# Mutating a minibinder against a META domain protein

The target is a META domain protein from Nitrososphaera.

Target sequence: MKGNSNATNEELTAYAWQMRSFSLDGHDIIDVRDYEIALSVNRTQIDGRICNGFGGSVQYVNSSTIKGQQIAFTTALCTAPTRGPIMMEVEDAFKNGLNNGMTISKEGDTLVLKDVVTNSTFTYGKPQQ

Starting binder: MRRSAIERLPGSGPRGSTYEARYDEVVVILRDGVIRAFYADDPDGPPLSDDLTYFVDDLDRLTLAELEEYFDWLARRALRVVDARRRRR

A model of the two together, with the target as the first chain:
Amino acid sequence: MKGNSNATNEELTAYAWQMRSFSLDGHDIIDVRDYEIALSVNRTQIDGRICNGFGGSVQYVNSSTIKGQQIAFTTALCTAPTRGPIMMEVEDAFKNGLNNGMTISKEGDTLVLKDVVTNSTFTYGKPQQ
Amino acid sequence: MRRSAIERLPGSGPRGSTYEARYDEVVVILRDGVIRAFYADDPDGPPLSDDLTYFVDDLDRLTLAELEEYFDWLARRALRVVDARRRRR
């Protein structure tokens, strides 16, 4: 069995990550490249923006799984850059993932976070030129 | 989930109209630029949760149909909270 190993600090900080896709419960893949959803993460801290900014600490609960600690989000209703509640849905799912625990792995030039309870998956890539 | 029509209420606050829609056990109210959820039988009481409270910065740029989508989204979350609380009792 290939052991799950922690992503190194160099791997986590390799890019200013931008979310490419969101998958609710592993099924409904949604392309979010145009929404400028950003993530900065290292071994102990996570900061980002879905539509609201957020930040706080992360703790590894096993070799590949993080939980958020004292994560704070701002509280705007997300009506830009797109109308409709899709950004609220992405943000809510991400909050739930930080509470449930998410596996975090670097797969080539992508960073993948996956909620261990719901299987909601957040796939990030390097910034586009 | 059943919803009343969104009602624009008289006596608008400083940021324009108050909007309200009822959904089964909850009511969603946008007042003074803040959208919140309440128990439908206690709409003047405390909001259901601070986690269901949002600031709306661009209300005058939303169509009614768009506003309904946000109301429905918040109501679904609020009803899950109510349901979870009922199951623990």

Every structure and outcome here is a computer prediction, with nothing measured in a lab.

## p.Phe55Gln + p.Arg61Gln + p.Glu69Ala

Do these three mutations strengthen, weaken or preserve the starting design's binding? They strengthen it, by this prediction, and the mutant becomes the running best.

In the binder's loop, Gln55 keeps the backbone hydrogen bonds that Phe55 makes with the target's Thr75 and Leu77, and adds another bond to Thr75. Nearby, Arg61 only grazes the target's Arg83, whereas Gln61 bonds to it through the backbone. In the binder's helix, Ala69 rests against the target's Pro85, as Glu69 does. An extra polar contact and one less positive charge near Arg83 could both help, but the credit cannot be divided.

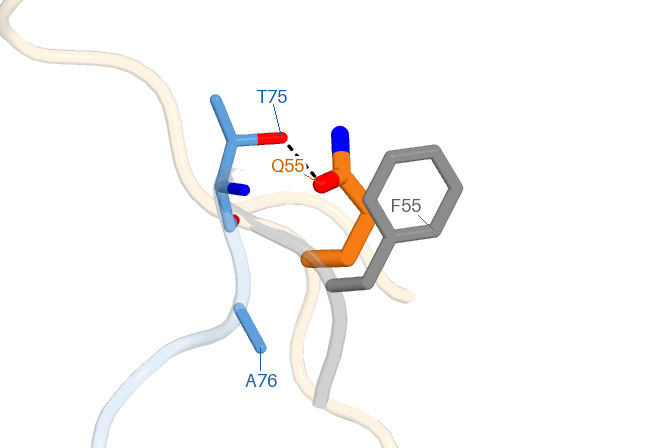
A close-up of p.Phe55Gln by the target's Thr75 and Ala76, with the old side chain gray, the new one orange and target residues blue. The close-ups each come from a single predicted structure, whose polar contacts are dashed; the description keeps to bonds found in a majority of the models.

## p.Tyr54Ser

Does predicted binding drop with p.Tyr54Ser? Yes, it drops steeply.

The binder's Tyr54 lies in the loop, against the target's Ala76, Leu77 and Met88. With serine there, the complex cannot be modelled reliably. Serine keeps a hydroxyl but lacks the ring, which suggests that this greasy patch needs a broad surface covering it.

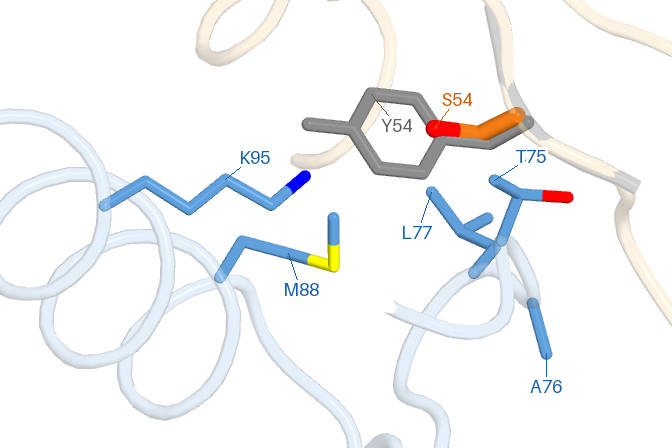
The p.Tyr54Ser mutant laid onto the earlier design's pose, near the target's Ala76, Leu77 and Met88.

## p.Tyr54Arg + p.Leu62Met + p.Ala69Gly

Does this trio weaken or strengthen binding? It weakens predicted binding greatly.

No trustworthy arrangement of the two proteins emerges. Arginine brings charge to the hydrophobic patch under Tyr54, methionine replaces the leucine touching the target's Thr79, and glycine removes the methyl group facing Pro85 and may loosen the helix. Any of the three could contribute.

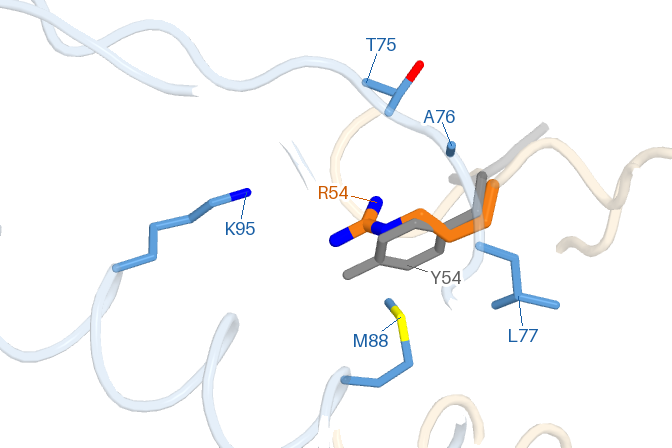
A close-up of p.Tyr54Arg with the target's Ala76, Leu77 and Met88.

## p.Tyr54Lys + p.Glu66Asn + p.Tyr70Gln

Does this mutant clear the bar set by the running best? No, its predicted binding falls far short.

In the running best, the helix residue Tyr70 touches the target's Leu77, Cys78, Thr79, Gly84, Pro85 and Met88, and hydrogen bonds to the backbone of Cys78 and Gly84. The binder's Glu66 forms a salt bridge with Arg83. The mutant gives up both interface tyrosines and that negative charge together, and its placement becomes uncertain, so no single loss can be blamed.

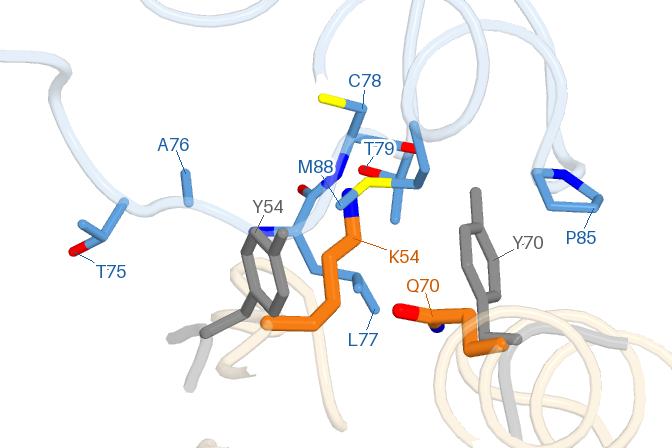
The p.Tyr70Gln and p.Tyr54Lys side chains laid onto the earlier design's pose, around the target's Leu77, Cys78, Pro85 and Met88.

## p.Leu62Ile + p.Glu66His + p.Ala69Glu

What do these mutations do to binding strength? The computed strength decreases sharply.

Ile62 still touches the target's Thr79, and Glu69 still touches Pro85. His66, however, leans on the target's Pro81, and the salt bridge to Arg83 is gone. The binder's Gln61 also loses its bond to Arg83, while Tyr54 picks up Thr75. Letting go of Arg83 is a plausible cause, though the mutations are not tested separately.

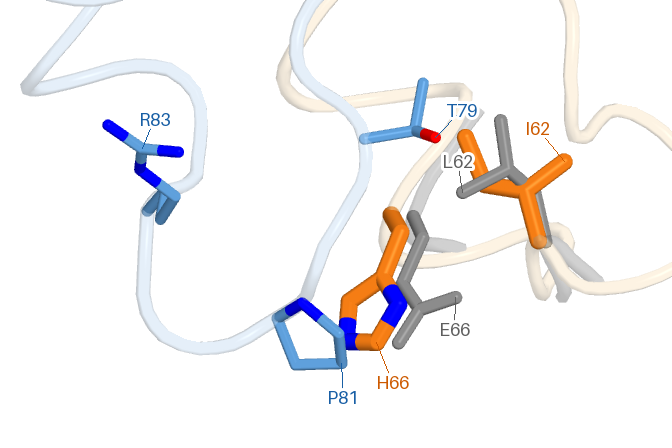
A close-up of p.Leu62Ile and p.Glu66His with the target's Thr79, Pro81 and Arg83.

## p.Gln55Met + p.Gln61Arg + p.Trp73Leu

How does this mutant compare with the running best? It is predicted to bind far worse.

Its binding geometry is unresolved, so only the old contacts offer clues. Methionine is poorly suited to Gln55's extra hydrogen bond with the target's Thr75, and Arg61 restores a positive charge near Arg83. In the helix, leucine replaces a tryptophan that spans the target's Pro85, Met88 and Glu89.

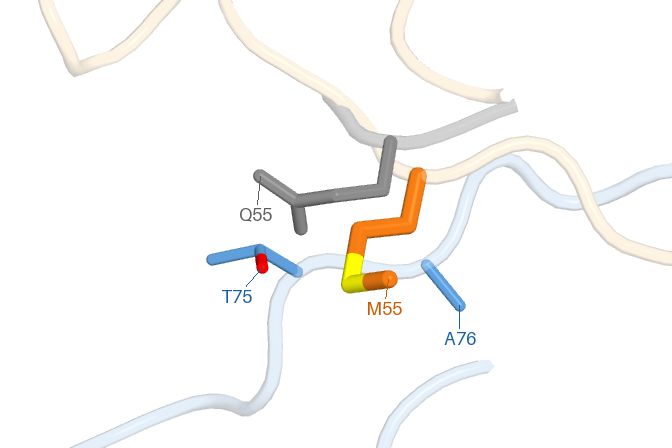
A close-up of p.Gln55Met beside the target's Thr75 and Ala76.

## p.Trp73Ile

Is p.Trp73Ile likely to strengthen, weaken or preserve binding? It weakens it severely, by this estimate.

This mutation alone leaves the binder without a dependable position on the target. Isoleucine, like leucine, is hydrophobic but much smaller than tryptophan. Reaching across the target's helix from Pro85 to Glu89 seems to take a wide, flat ring.

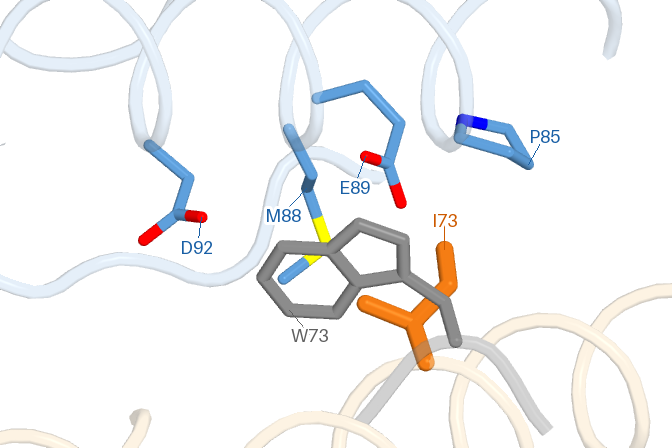
A close-up of p.Trp73Ile with the target's Pro85, Met88, Glu89 and Asp92.

## p.Val56Leu

Does binding fall with p.Val56Leu? Yes, the prediction shows a large fall.

The binder's Val56 sits against the target's Leu77, next to the backbone bonds of Gln55. Leucine adds only one carbon, yet no convincing complex forms in the model. Space may be tight, or valine's preference for an extended backbone may help the two loops pair.

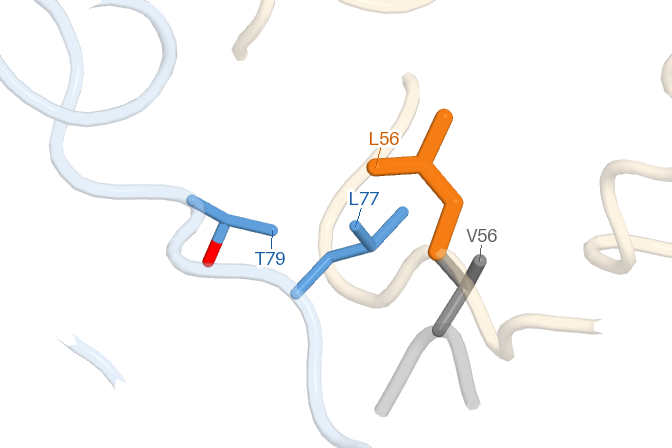
A close-up of p.Val56Leu by the target's Leu77 and Thr79.

## p.Gln55His

Does p.Gln55His weaken or strengthen binding? Neither: predicted binding is about steady, and the running best keeps Gln55.

His55 retains the backbone bonds to the target's Thr75 and Leu77 and the extra hydrogen bond to Thr75, though it no longer nestles against that threonine. The hydrogen bonds appear to matter more here than a snug fit.

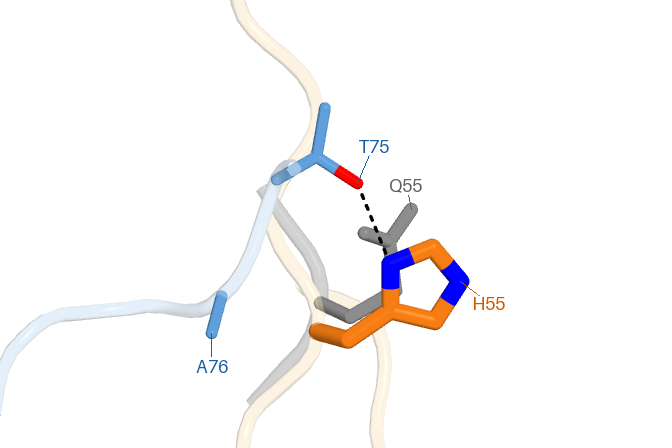
A close-up of p.Gln55His with the target's Thr75 and Ala76.

## p.Leu62Asp

Is the p.Leu62Asp mutant at least as good as the running best? No, it is predicted to be much weaker.

The loop residue Leu62 contacts the target's Thr79. An acid might seem attractive with Arg83 nearby, but the model cannot settle on a complex. Aspartate probably sacrifices a nonpolar contact and puts a charge where shedding water is costly.

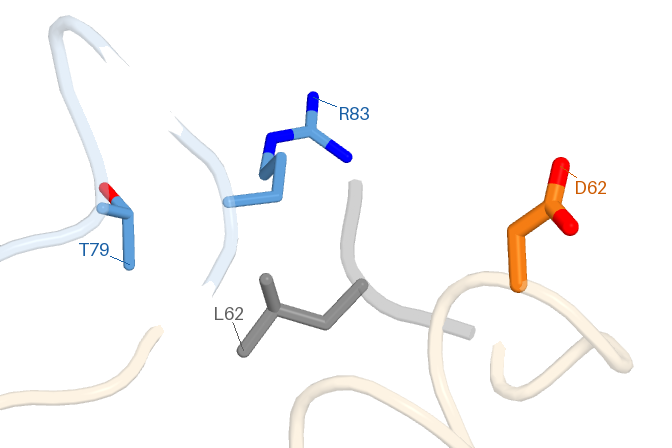
The p.Leu62Asp mutant laid onto the earlier design's pose, beside the target's Thr79 and Arg83.

## p.Val56Tyr + p.Leu62Thr + p.Arg77Ser

What is the impact of this combination? Predicted binding strength decreases by a wide margin.

The binder's docking becomes unreliable. Tyrosine is far bulkier than the valine at the target's Leu77, and threonine offers Thr79 less nonpolar surface than leucine does. Serine cannot keep the salt bridge between the binder's helix residue Arg77 and the target's Asp92. The separate costs are unknown.

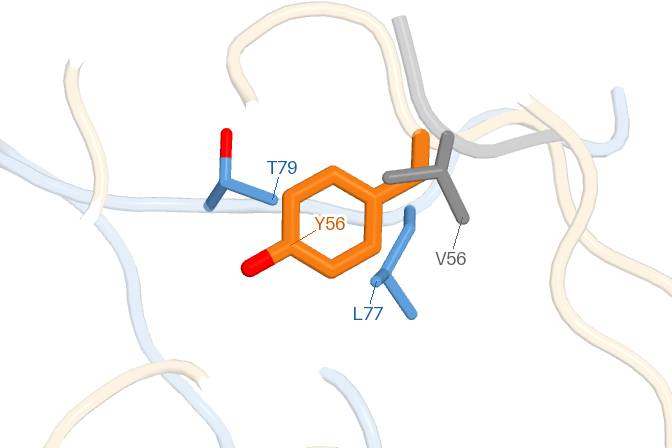
A close-up of p.Val56Tyr near the target's Leu77 and Thr79.

## p.Arg76Tyr

Following p.Arg76Tyr, how does the binder compare with the running best? Its modelled binding is far worse.

The helix residue Arg76 only brushes the target's Glu89, and Tyr76 makes no consistent contact with the target. The contacts do not explain so large a drop, although a lost long-range attraction to the glutamate may contribute.

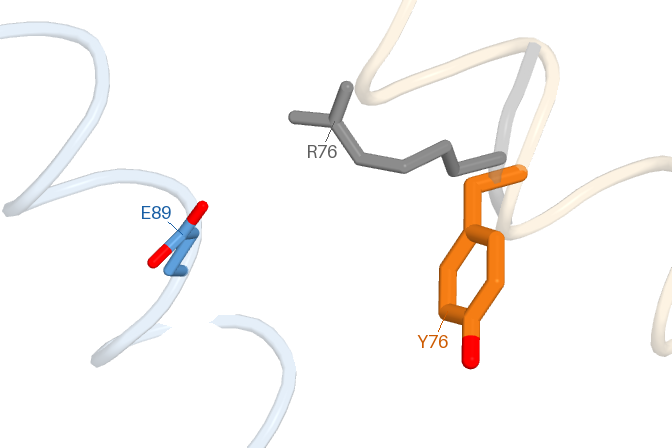
A close-up of p.Arg76Tyr with the target's Glu89.

## p.Tyr54Leu + p.Val56Arg + p.Arg77Met

Would these mutations strengthen, weaken or preserve binding? They weaken it drastically, by this prediction.

Leucine offers the target's Ala76, Leu77 and Met88 less surface than tyrosine, Arg56 puts a long, charged chain by Leu77, and Met77 has no charge to pair with Asp92. With all three present and no credible complex, whether leucine alone could serve at position 54 stays open.

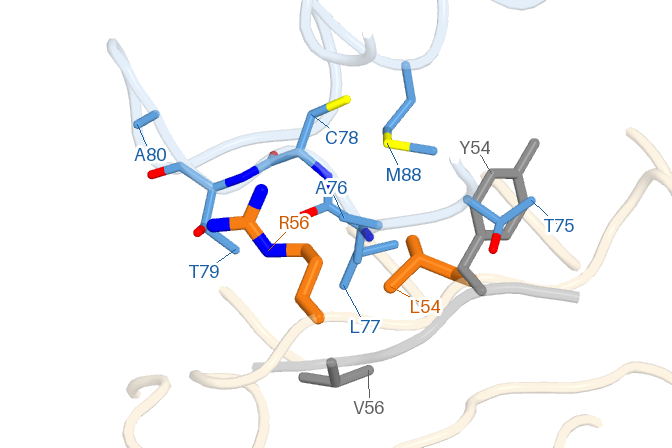
The p.Tyr54Leu and p.Val56Arg side chains laid onto the earlier design's pose, near the target's Ala76, Leu77, Thr79 and Met88.

## p.Arg77Lys

Does binding drop with p.Arg77Lys? No, predicted binding climbs, and this mutant becomes the running best.

Lys77 keeps arginine's contact and salt bridge with the target's Asp92. Elsewhere, the binder's Trp73 gains a hydrogen bond to Asp92 and Leu62 reaches Arg83, while Tyr70 loses touch with Met88. Lysine's smaller charged tip may leave room for the tryptophan to share the aspartate.

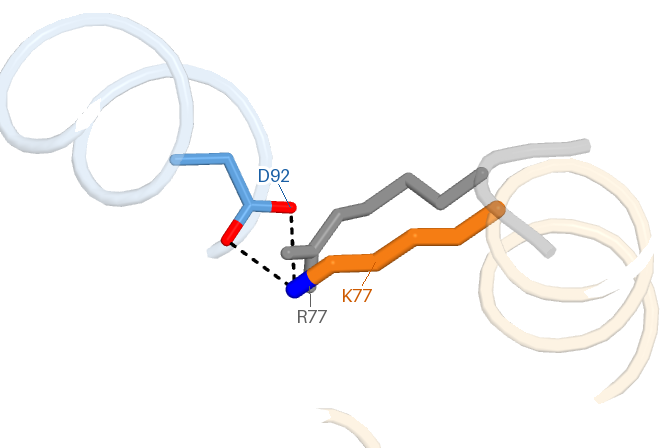
A close-up of p.Arg77Lys with the target's Asp92.

## p.Tyr70Leu

Does p.Tyr70Leu weaken or strengthen binding? It weakens computed binding heavily.

Tyr70 fits among the target's Leu77, Cys78, Thr79, Gly84 and Pro85, bonding to the backbone of Cys78 and Gly84. With leucine, the binder's location is in doubt. Leucine has neither the ring's reach nor the hydroxyl, and both may matter.

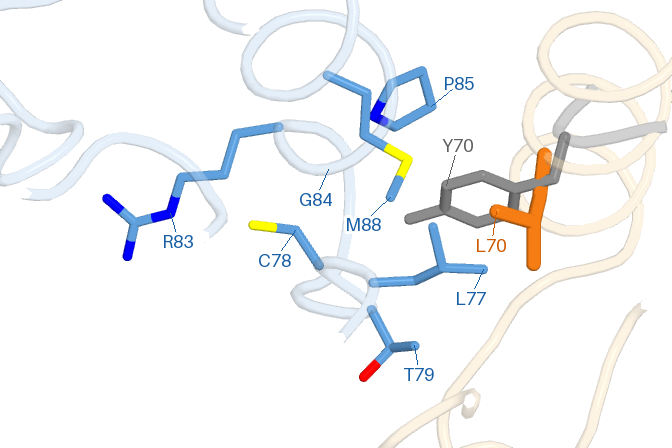
A close-up of p.Tyr70Leu among target residues including Leu77, Cys78, Gly84 and Pro85.

## p.Gln55Glu

Does p.Gln55Glu measure up to the running best? Yes, it roughly matches it in predicted binding, but is not carried forward.

Glu55 preserves all of glutamine's contacts with the target's Thr75 and Leu77. Like glutamine and histidine, glutamate can accept a hydrogen bond, which may be why all three suit this spot.

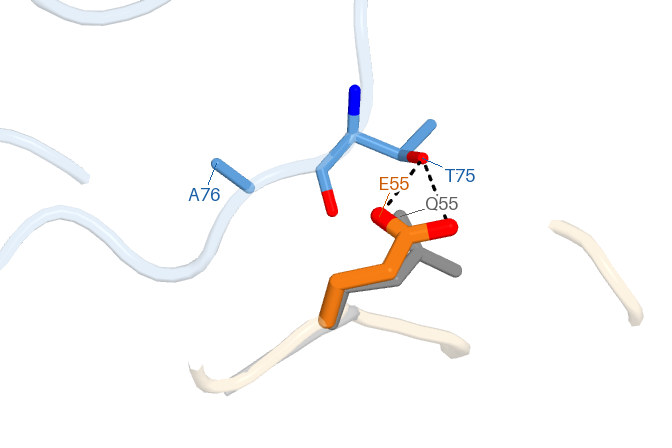
A close-up of p.Gln55Glu beside the target's Thr75 and Ala76.

## What this target wants from a binder

The best design carries p.Phe55Gln + p.Arg61Gln + p.Glu69Ala + p.Arg77Lys. It is predicted to bind far better than the starting design, with a confidently modelled interface.

Final sequence: MRRSAIERLPGSGPRGSTYEARYDEVVVILRDGVIRAFYADDPDGPPLSDDLTYQVDDLDQLTLAELEAYFDWLARKALRVVDARRRRR

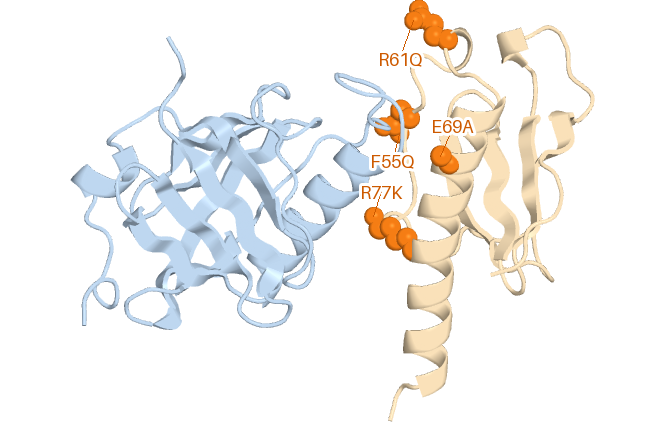
The whole final complex, with the target pale blue, the binder pale orange and side chains that differ from the start as orange spheres.

The predictions favor three aromatic anchors on the binder: Tyr54 over the target's Ala76, Leu77 and Met88, Tyr70 bonded to the backbone of Cys78 and Gly84, and Trp73 across Pro85 and Met88. In the binder's loop, they favor a polar hydrogen-bonding residue at 55, compact valine at 56 and nonpolar leucine at 62. Asp58 bonds to the target's Thr79 but is never varied.

Around this core, the predictions favor lysine at binder position 77 for the target's Asp92, and keeping Arg76. Gln61 and Glu66 facing Arg83, and Ala69 facing Pro85, also belong to the best design, though none is tested alone. They argue against shrinking the aromatics, enlarging Val56, putting an acid at 62 or giving up either salt bridge, with that last warning resting only on combined mutations.